# A nanobody against an alphaproteobacterial cold-shock protein

An exposed tryptophan marks this site on a cold-shock protein from Alphaproteobacteria. It shares a face of the β-sheet with two phenylalanines and a tyrosine, bordered by polar loops. All structures and binding effects described here are computed, not measured.

Target sequence: MQKGNVAWFSAGKGFGFITPEGSSEDIYINIKIVRDAGFEALESGQAVGYETGEGQDGRPSVVKLTLL

Starting nanobody, numbered sequentially rather than by an antibody scheme: QVQLVESGGGLVQAGGSLRLSCAASGISASLLIVAWYRQDPGKQRALVARIYPDDNANYDDSVKGRFTISRDNAKNTVHLQMNSLKPEDTAVYYCNALLTDTLEYYWGQGTQVTVSS

Predicted structure:
């Protein structure tokens, strides 16, 4: 499980980004992943755990979210 | 037609400053996630800084404390203030924007930054 903080999230836009611990390379998260974890939105600065996988565009994306 | 135009590059002595600008046309900068990337010859573009619509910003560790990314929505422009420049900062710098409504991305043409010792 990777750890990070929410960089930015918009429920209206349906996505956001997470800043991994020890990295400046923010990772895309779709709202579907947030909803699968049982939540409607994330807040900037919120600490999260997550797992990464390959996204539809070939970029790393969050595939599983765990709130800490 | 969305366009990004970079400006502000050039030659500067080590320890000096430059201010890069990325002017957006055809779209409001308030709808964009904007980043600056650098490219060294023969290498992939590397992230330097990113700013989100709420003005939260992230930086590569090598530039923290020296570079500042900011957005001026009234001028439809994003800036990269580059202070305490080092020869290692020499690269072509590209403005990159992600349109948050469509997830389409756009690139500028690049601007050369050269830092002499």

The binder's Ile33, Tyr52, Pro53, Leu98 and Leu103 cover the target's Trp8, Phe15 and Phe17. CDR2 makes hydrogen bonds along one edge, while Asp101 in CDR3 forms a salt bridge with target Lys13. Each trial applies its swaps to the incumbent, the best design so far, and is compared with it.

## Trial 1: N56D

N56D is predicted to impair binding. Asn56 in CDR2 hydrogen-bonds to the backbone of target Ala7, whereas the aspartate variant cannot be placed reliably. Aspartate has a similar shape but adds a negative charge and cannot donate a hydrogen bond, and either difference could matter.

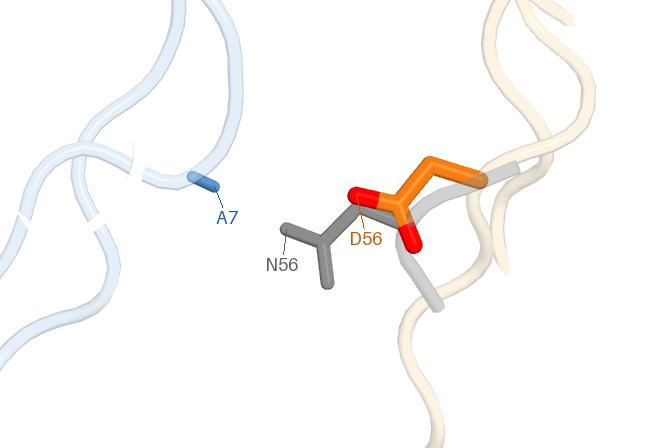
N56D near target Ala7, with the old side chain gray, the new one orange and the target blue. In every panel, a dashed line is a polar contact in that particular model; the text goes by what most predictions agree on, which may be fewer bonds.

## Trial 2: Y52I

Y52I is predicted to be severely damaging. Tyr52 in CDR2 lies against the target's Ala7, Trp8 and Phe17 and hydrogen-bonds to its Asp26. With isoleucine, the binding geometry becomes uncertain, suggesting that hydrophobicity alone cannot replace a flat ring with a polar tip.

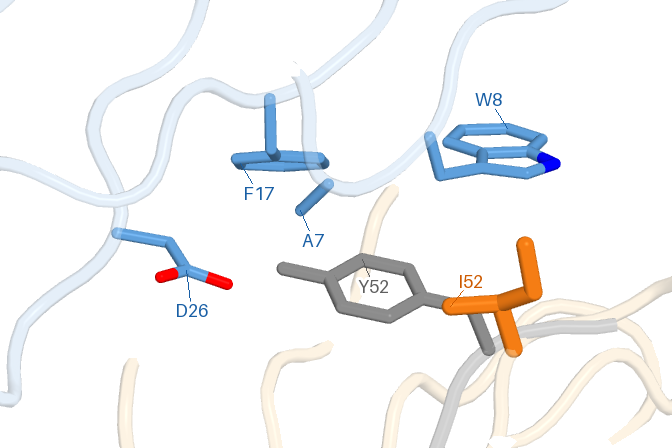
Y52I with target Ala7, Trp8, Phe17 and Asp26.

## Trial 3: Y52R

Binding is predicted to be greatly impaired by Y52R. Arginine could in principle pair with target Asp26, yet no dependable complex emerges. Its flexible, charged side chain is probably a poor substitute for tyrosine against the aromatic surface.

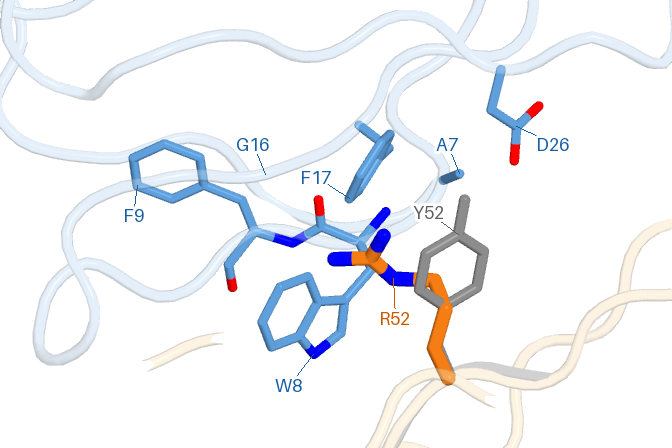
Y52R laid onto the earlier design's pose, with target Trp8, Phe17, Asp26 and nearby residues.

## Trial 4: N58Y

The swap N58Y is predicted to be damaging. Asn58 in CDR2 hydrogen-bonds to the target's Thr19 and Asp26, while tyrosine simply rests against Thr19 and Ser24. A bulky ring seems a poor trade at this polar edge.

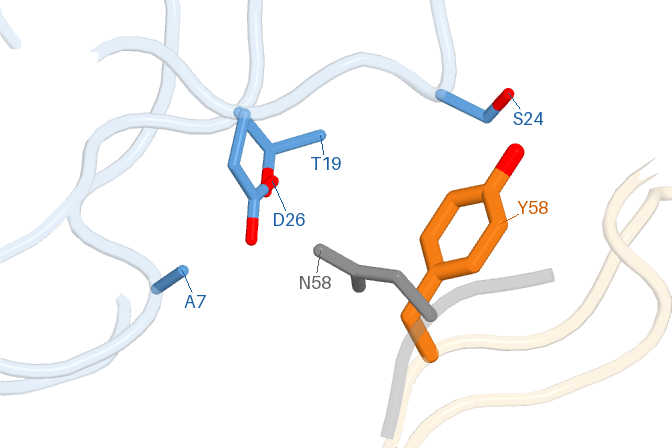
N58Y with target Ala7, Thr19, Ser24 and Asp26.

## Trial 5: T100P

T100P is predicted to impair binding. Thr100 in CDR3 touches the target's Lys13 and Phe15 and hydrogen-bonds to the lysine. Proline keeps both contacts but loses the bond, and it may also constrain the loop unfavorably.

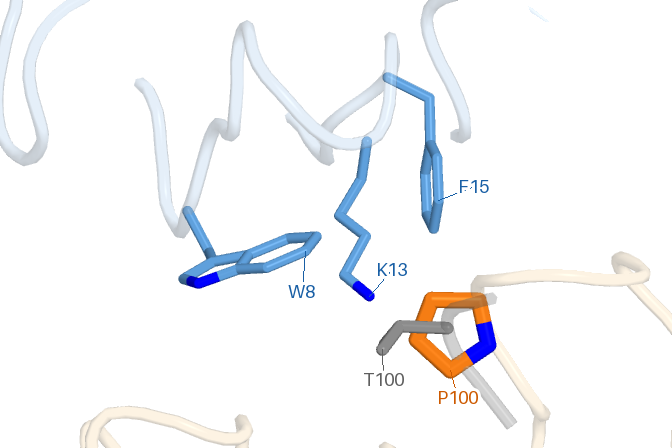
T100P with target Trp8, Lys13 and Phe15.

## Trial 6: T100S

For T100S, the predicted effect is damaging. Serine retains a hydroxyl, but the variant has no trustworthy placement on the target. Threonine's methyl group may help by filling space near target Phe15 or by orienting the hydroxyl toward Lys13.

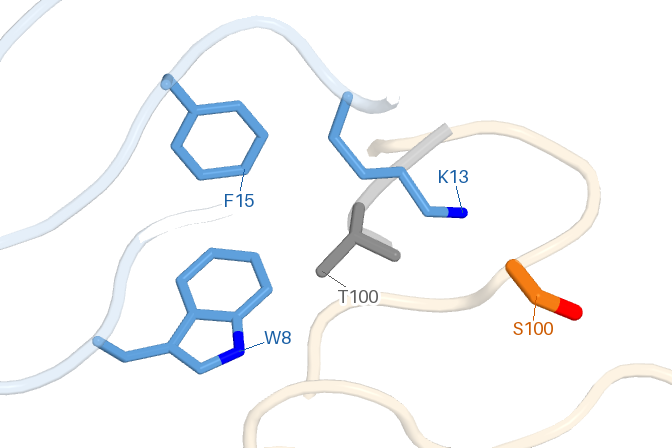
T100S laid onto the earlier design's pose, with target Trp8, Lys13 and Phe15.

## Trial 7: D54N

D54N is predicted to be advantageous. Both residues at this CDR2 position lean on target Trp8 and hydrogen-bond to Ser44, so the contacts do not explain the gain. A neutral amide may suit the tryptophan's surroundings better than a charged carboxylate. D54N joins the incumbent.

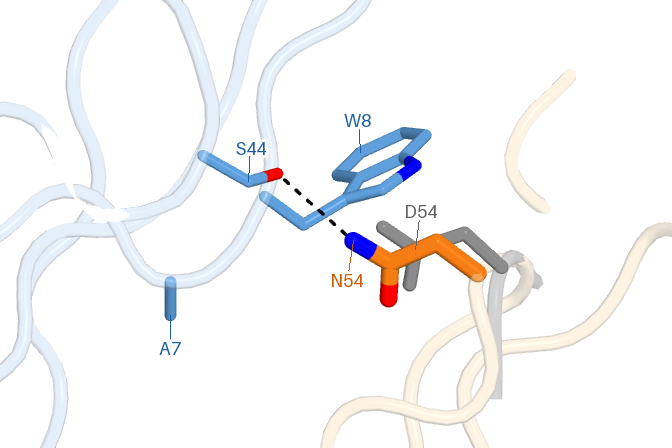
D54N with target Ala7, Trp8 and Ser44.

## Trial 8: R50K+T100I

Together, R50K+T100I are predicted to impair binding. Arg50 in CDR2 grazes the target's Ser24 and Asp26, and lysine brushes only Asp26. At binder position 100, isoleucine still meets target Lys13 and Phe15 but loses the hydrogen bond and the contact threonine makes with Trp8 in this incumbent. This fits a preference for threonine, although the swaps' effects cannot be separated.

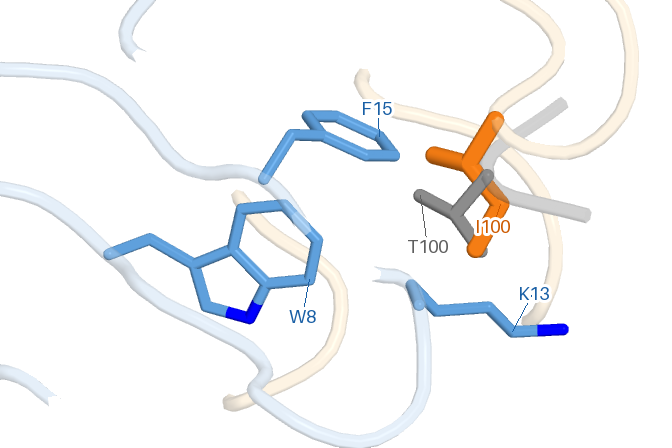
T100I with target Trp8, Lys13 and Phe15.

## Trial 9: N58V

N58V is predicted to be tolerated, leaving binding about the same. The binder's Asn58, now hydrogen-bonded only to target Asp26, gives way to a valine touching Ser24. That bond appears replaceable, so tyrosine's earlier cost may owe more to bulk. The incumbent is unchanged.

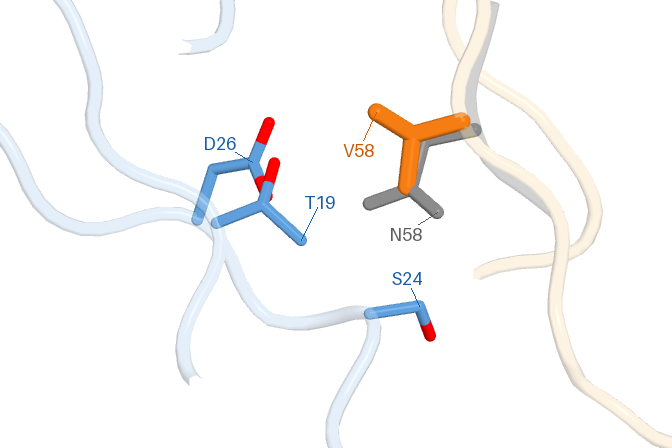
N58V with target Thr19, Ser24 and Asp26.

## Trial 10: L103F+Y105P

The CDR3 pair L103F+Y105P is predicted to be damaging. Phenylalanine keeps leucine's contact with target Phe15 and adds Tyr28, while proline loses tyrosine's slight touch on target Arg59. Proline might distort the loop, but neither swap is tested alone.

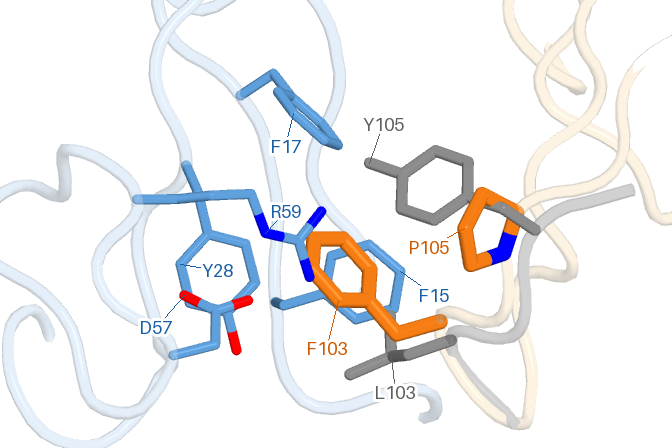
L103F+Y105P with target Phe15, Phe17, Tyr28, Asp57 and Arg59.

## Trial 11: D55G+N58V

D55G+N58V is predicted to improve binding. Valine again trades the hydrogen bond to target Asp26 for contact with Ser24, and neither aspartate nor glycine at CDR2 position 55 holds a lasting target contact. Since N58V alone makes little difference, the gain probably comes from D55G or the combination. Glycine may ease the loop's turn, or removing another negative charge may help. Both swaps enter the incumbent.

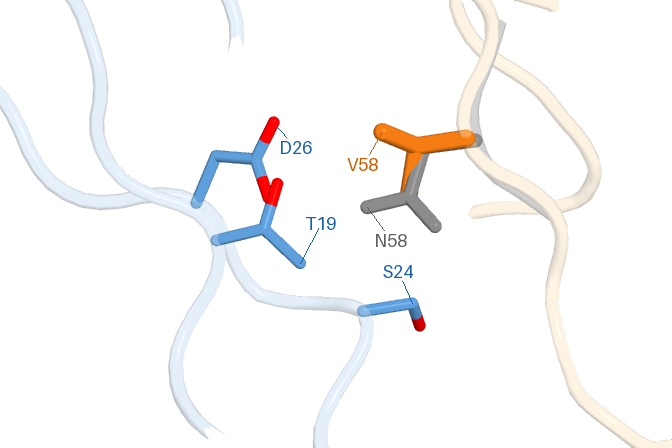
N58V with target Thr19, Ser24 and Asp26.

## Trial 12: Y52V

Y52V is predicted to impair binding severely. The binder's Tyr52 still bridges the target's Ala7, Trp8, Phe17 and Asp26, and with valine the pose is unresolved. Valine is probably too short to cover that span, and it has no hydrogen-bonding group.

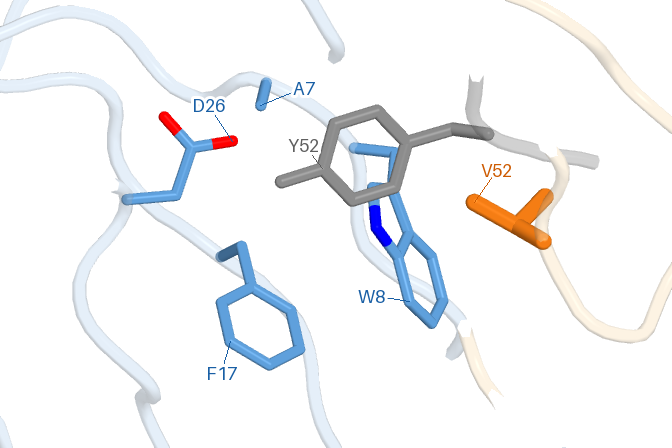
Y52V with target Ala7, Trp8, Phe17 and Asp26.

## Trial 13: Y52N+L103Y

In combination, Y52N+L103Y are predicted to be highly damaging. They replace the binder's ring beside target Trp8 and its leucine on Phe15, and no reliable pose results. Earlier swaps at position 52 make Y52N the likelier cause, but the effect of L103Y is unknown.

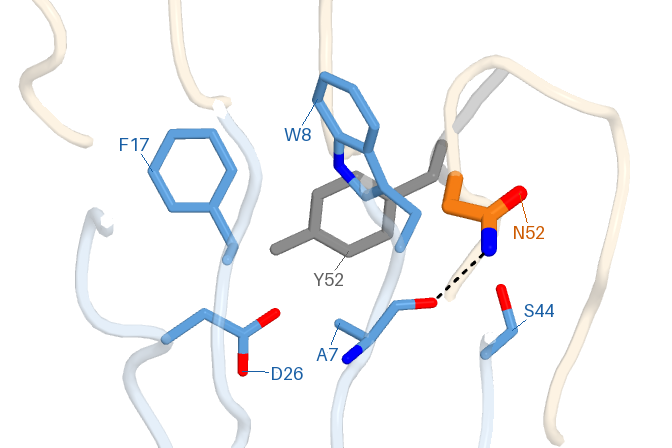
Y52N with target Ala7, Trp8, Phe17, Asp26 and Ser44.

## Trial 14: Y52G

Predicted binding is sharply impaired with Y52G. Glycine leaves no side chain to cover the target's aromatics or reach its Asp26, and the binder's placement is again uncertain. The loss probably leaves a gap at the center of the interface.

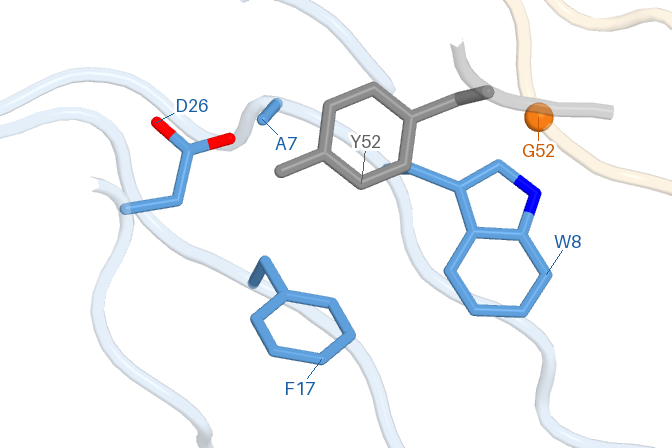
Y52G with target Ala7, Trp8, Phe17 and Asp26.

## Trial 15: L103E

The swap L103E is predicted to be advantageous. Glutamate in CDR3 preserves the contact with target Phe15 and also touches and hydrogen-bonds to Tyr28. The binder's Leu98 gains contact with Phe15 too. Glutamate plausibly suits this border because its carbon stem can lie on a ring while its carboxylate accepts a hydrogen bond. L103E is carried forward.

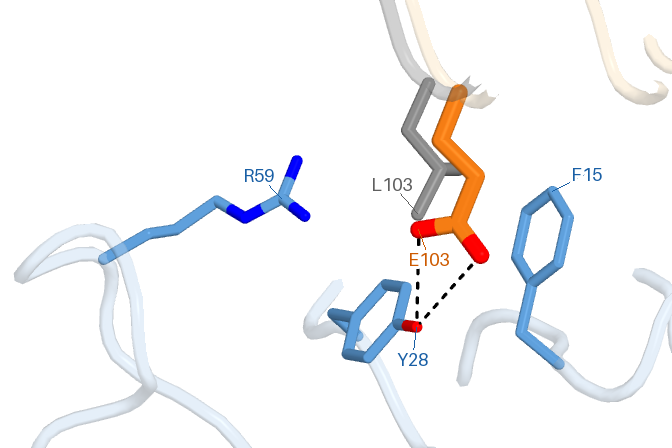
L103E with target Phe15, Tyr28 and Arg59.

## Trial 16: I33F

I33F is predicted to be strongly damaging. Ile33 in CDR1 nestles against the target's Trp8 and Phe17, whereas the phenylalanine variant yields no credible complex. The larger, rigid ring may crowd a space that isoleucine already fills.

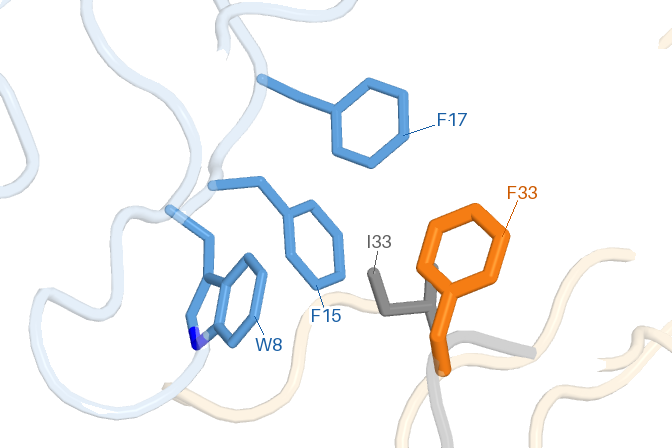
I33F laid onto the earlier design's pose, with target Trp8, Phe15 and Phe17.

## The resulting design

The best design overall carries D54N+D55G+N58V+L103E. It is predicted to bind far better than the start, with a confidently modelled interface.

Final sequence: QVQLVESGGGLVQAGGSLRLSCAASGISASLLIVAWYRQDPGKQRALVARIYPNGNAVYDDSVKGRFTISRDNAKNTVHLQMNSLKPEDTAVYYCNALLTDTEEYYWGQGTQVTVSS

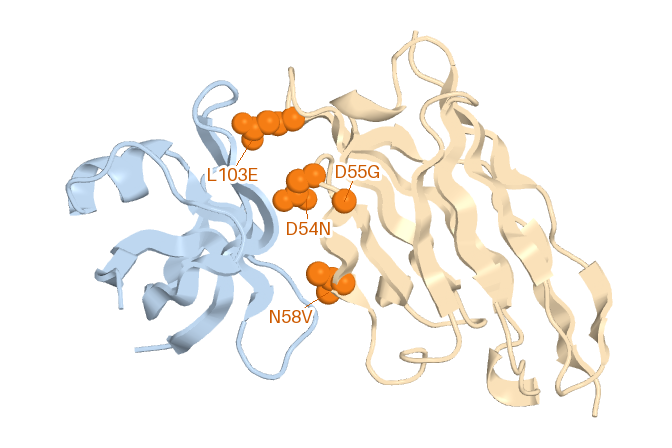
The final complex, with the target pale blue, the binder pale orange and side chains differing from the start as orange spheres.

## What this target wants

The predictions favor close-fitting cover for the target's Trp8, Phe15 and Phe17, supplied by the binder's Ile33, Tyr52, Pro53 and Leu98. Tyr52 stands out, combining an aromatic ring with a hydrogen bond to target Asp26. Thr100 similarly provides both nonpolar contact and a bond to target Lys13.

Around this core, they favor asparagines at binder positions 54 and 56, which both bond to the target's Ala7 backbone and Ser44 in the final model. Glycine at 55 alongside valine at 58 also suits CDR2, and glutamate at 103 reaches target Tyr28. The binder's Arg50 and Asp101 form salt bridges with target Asp26 and Lys13 respectively, and its Tyr105 hydrogen-bonds to Arg59, though none of the three is tested alone.

The predictions argue against replacing the binder's Tyr52 or Thr100, putting large rings at 33 or 58, and placing aspartate at 54 or 56.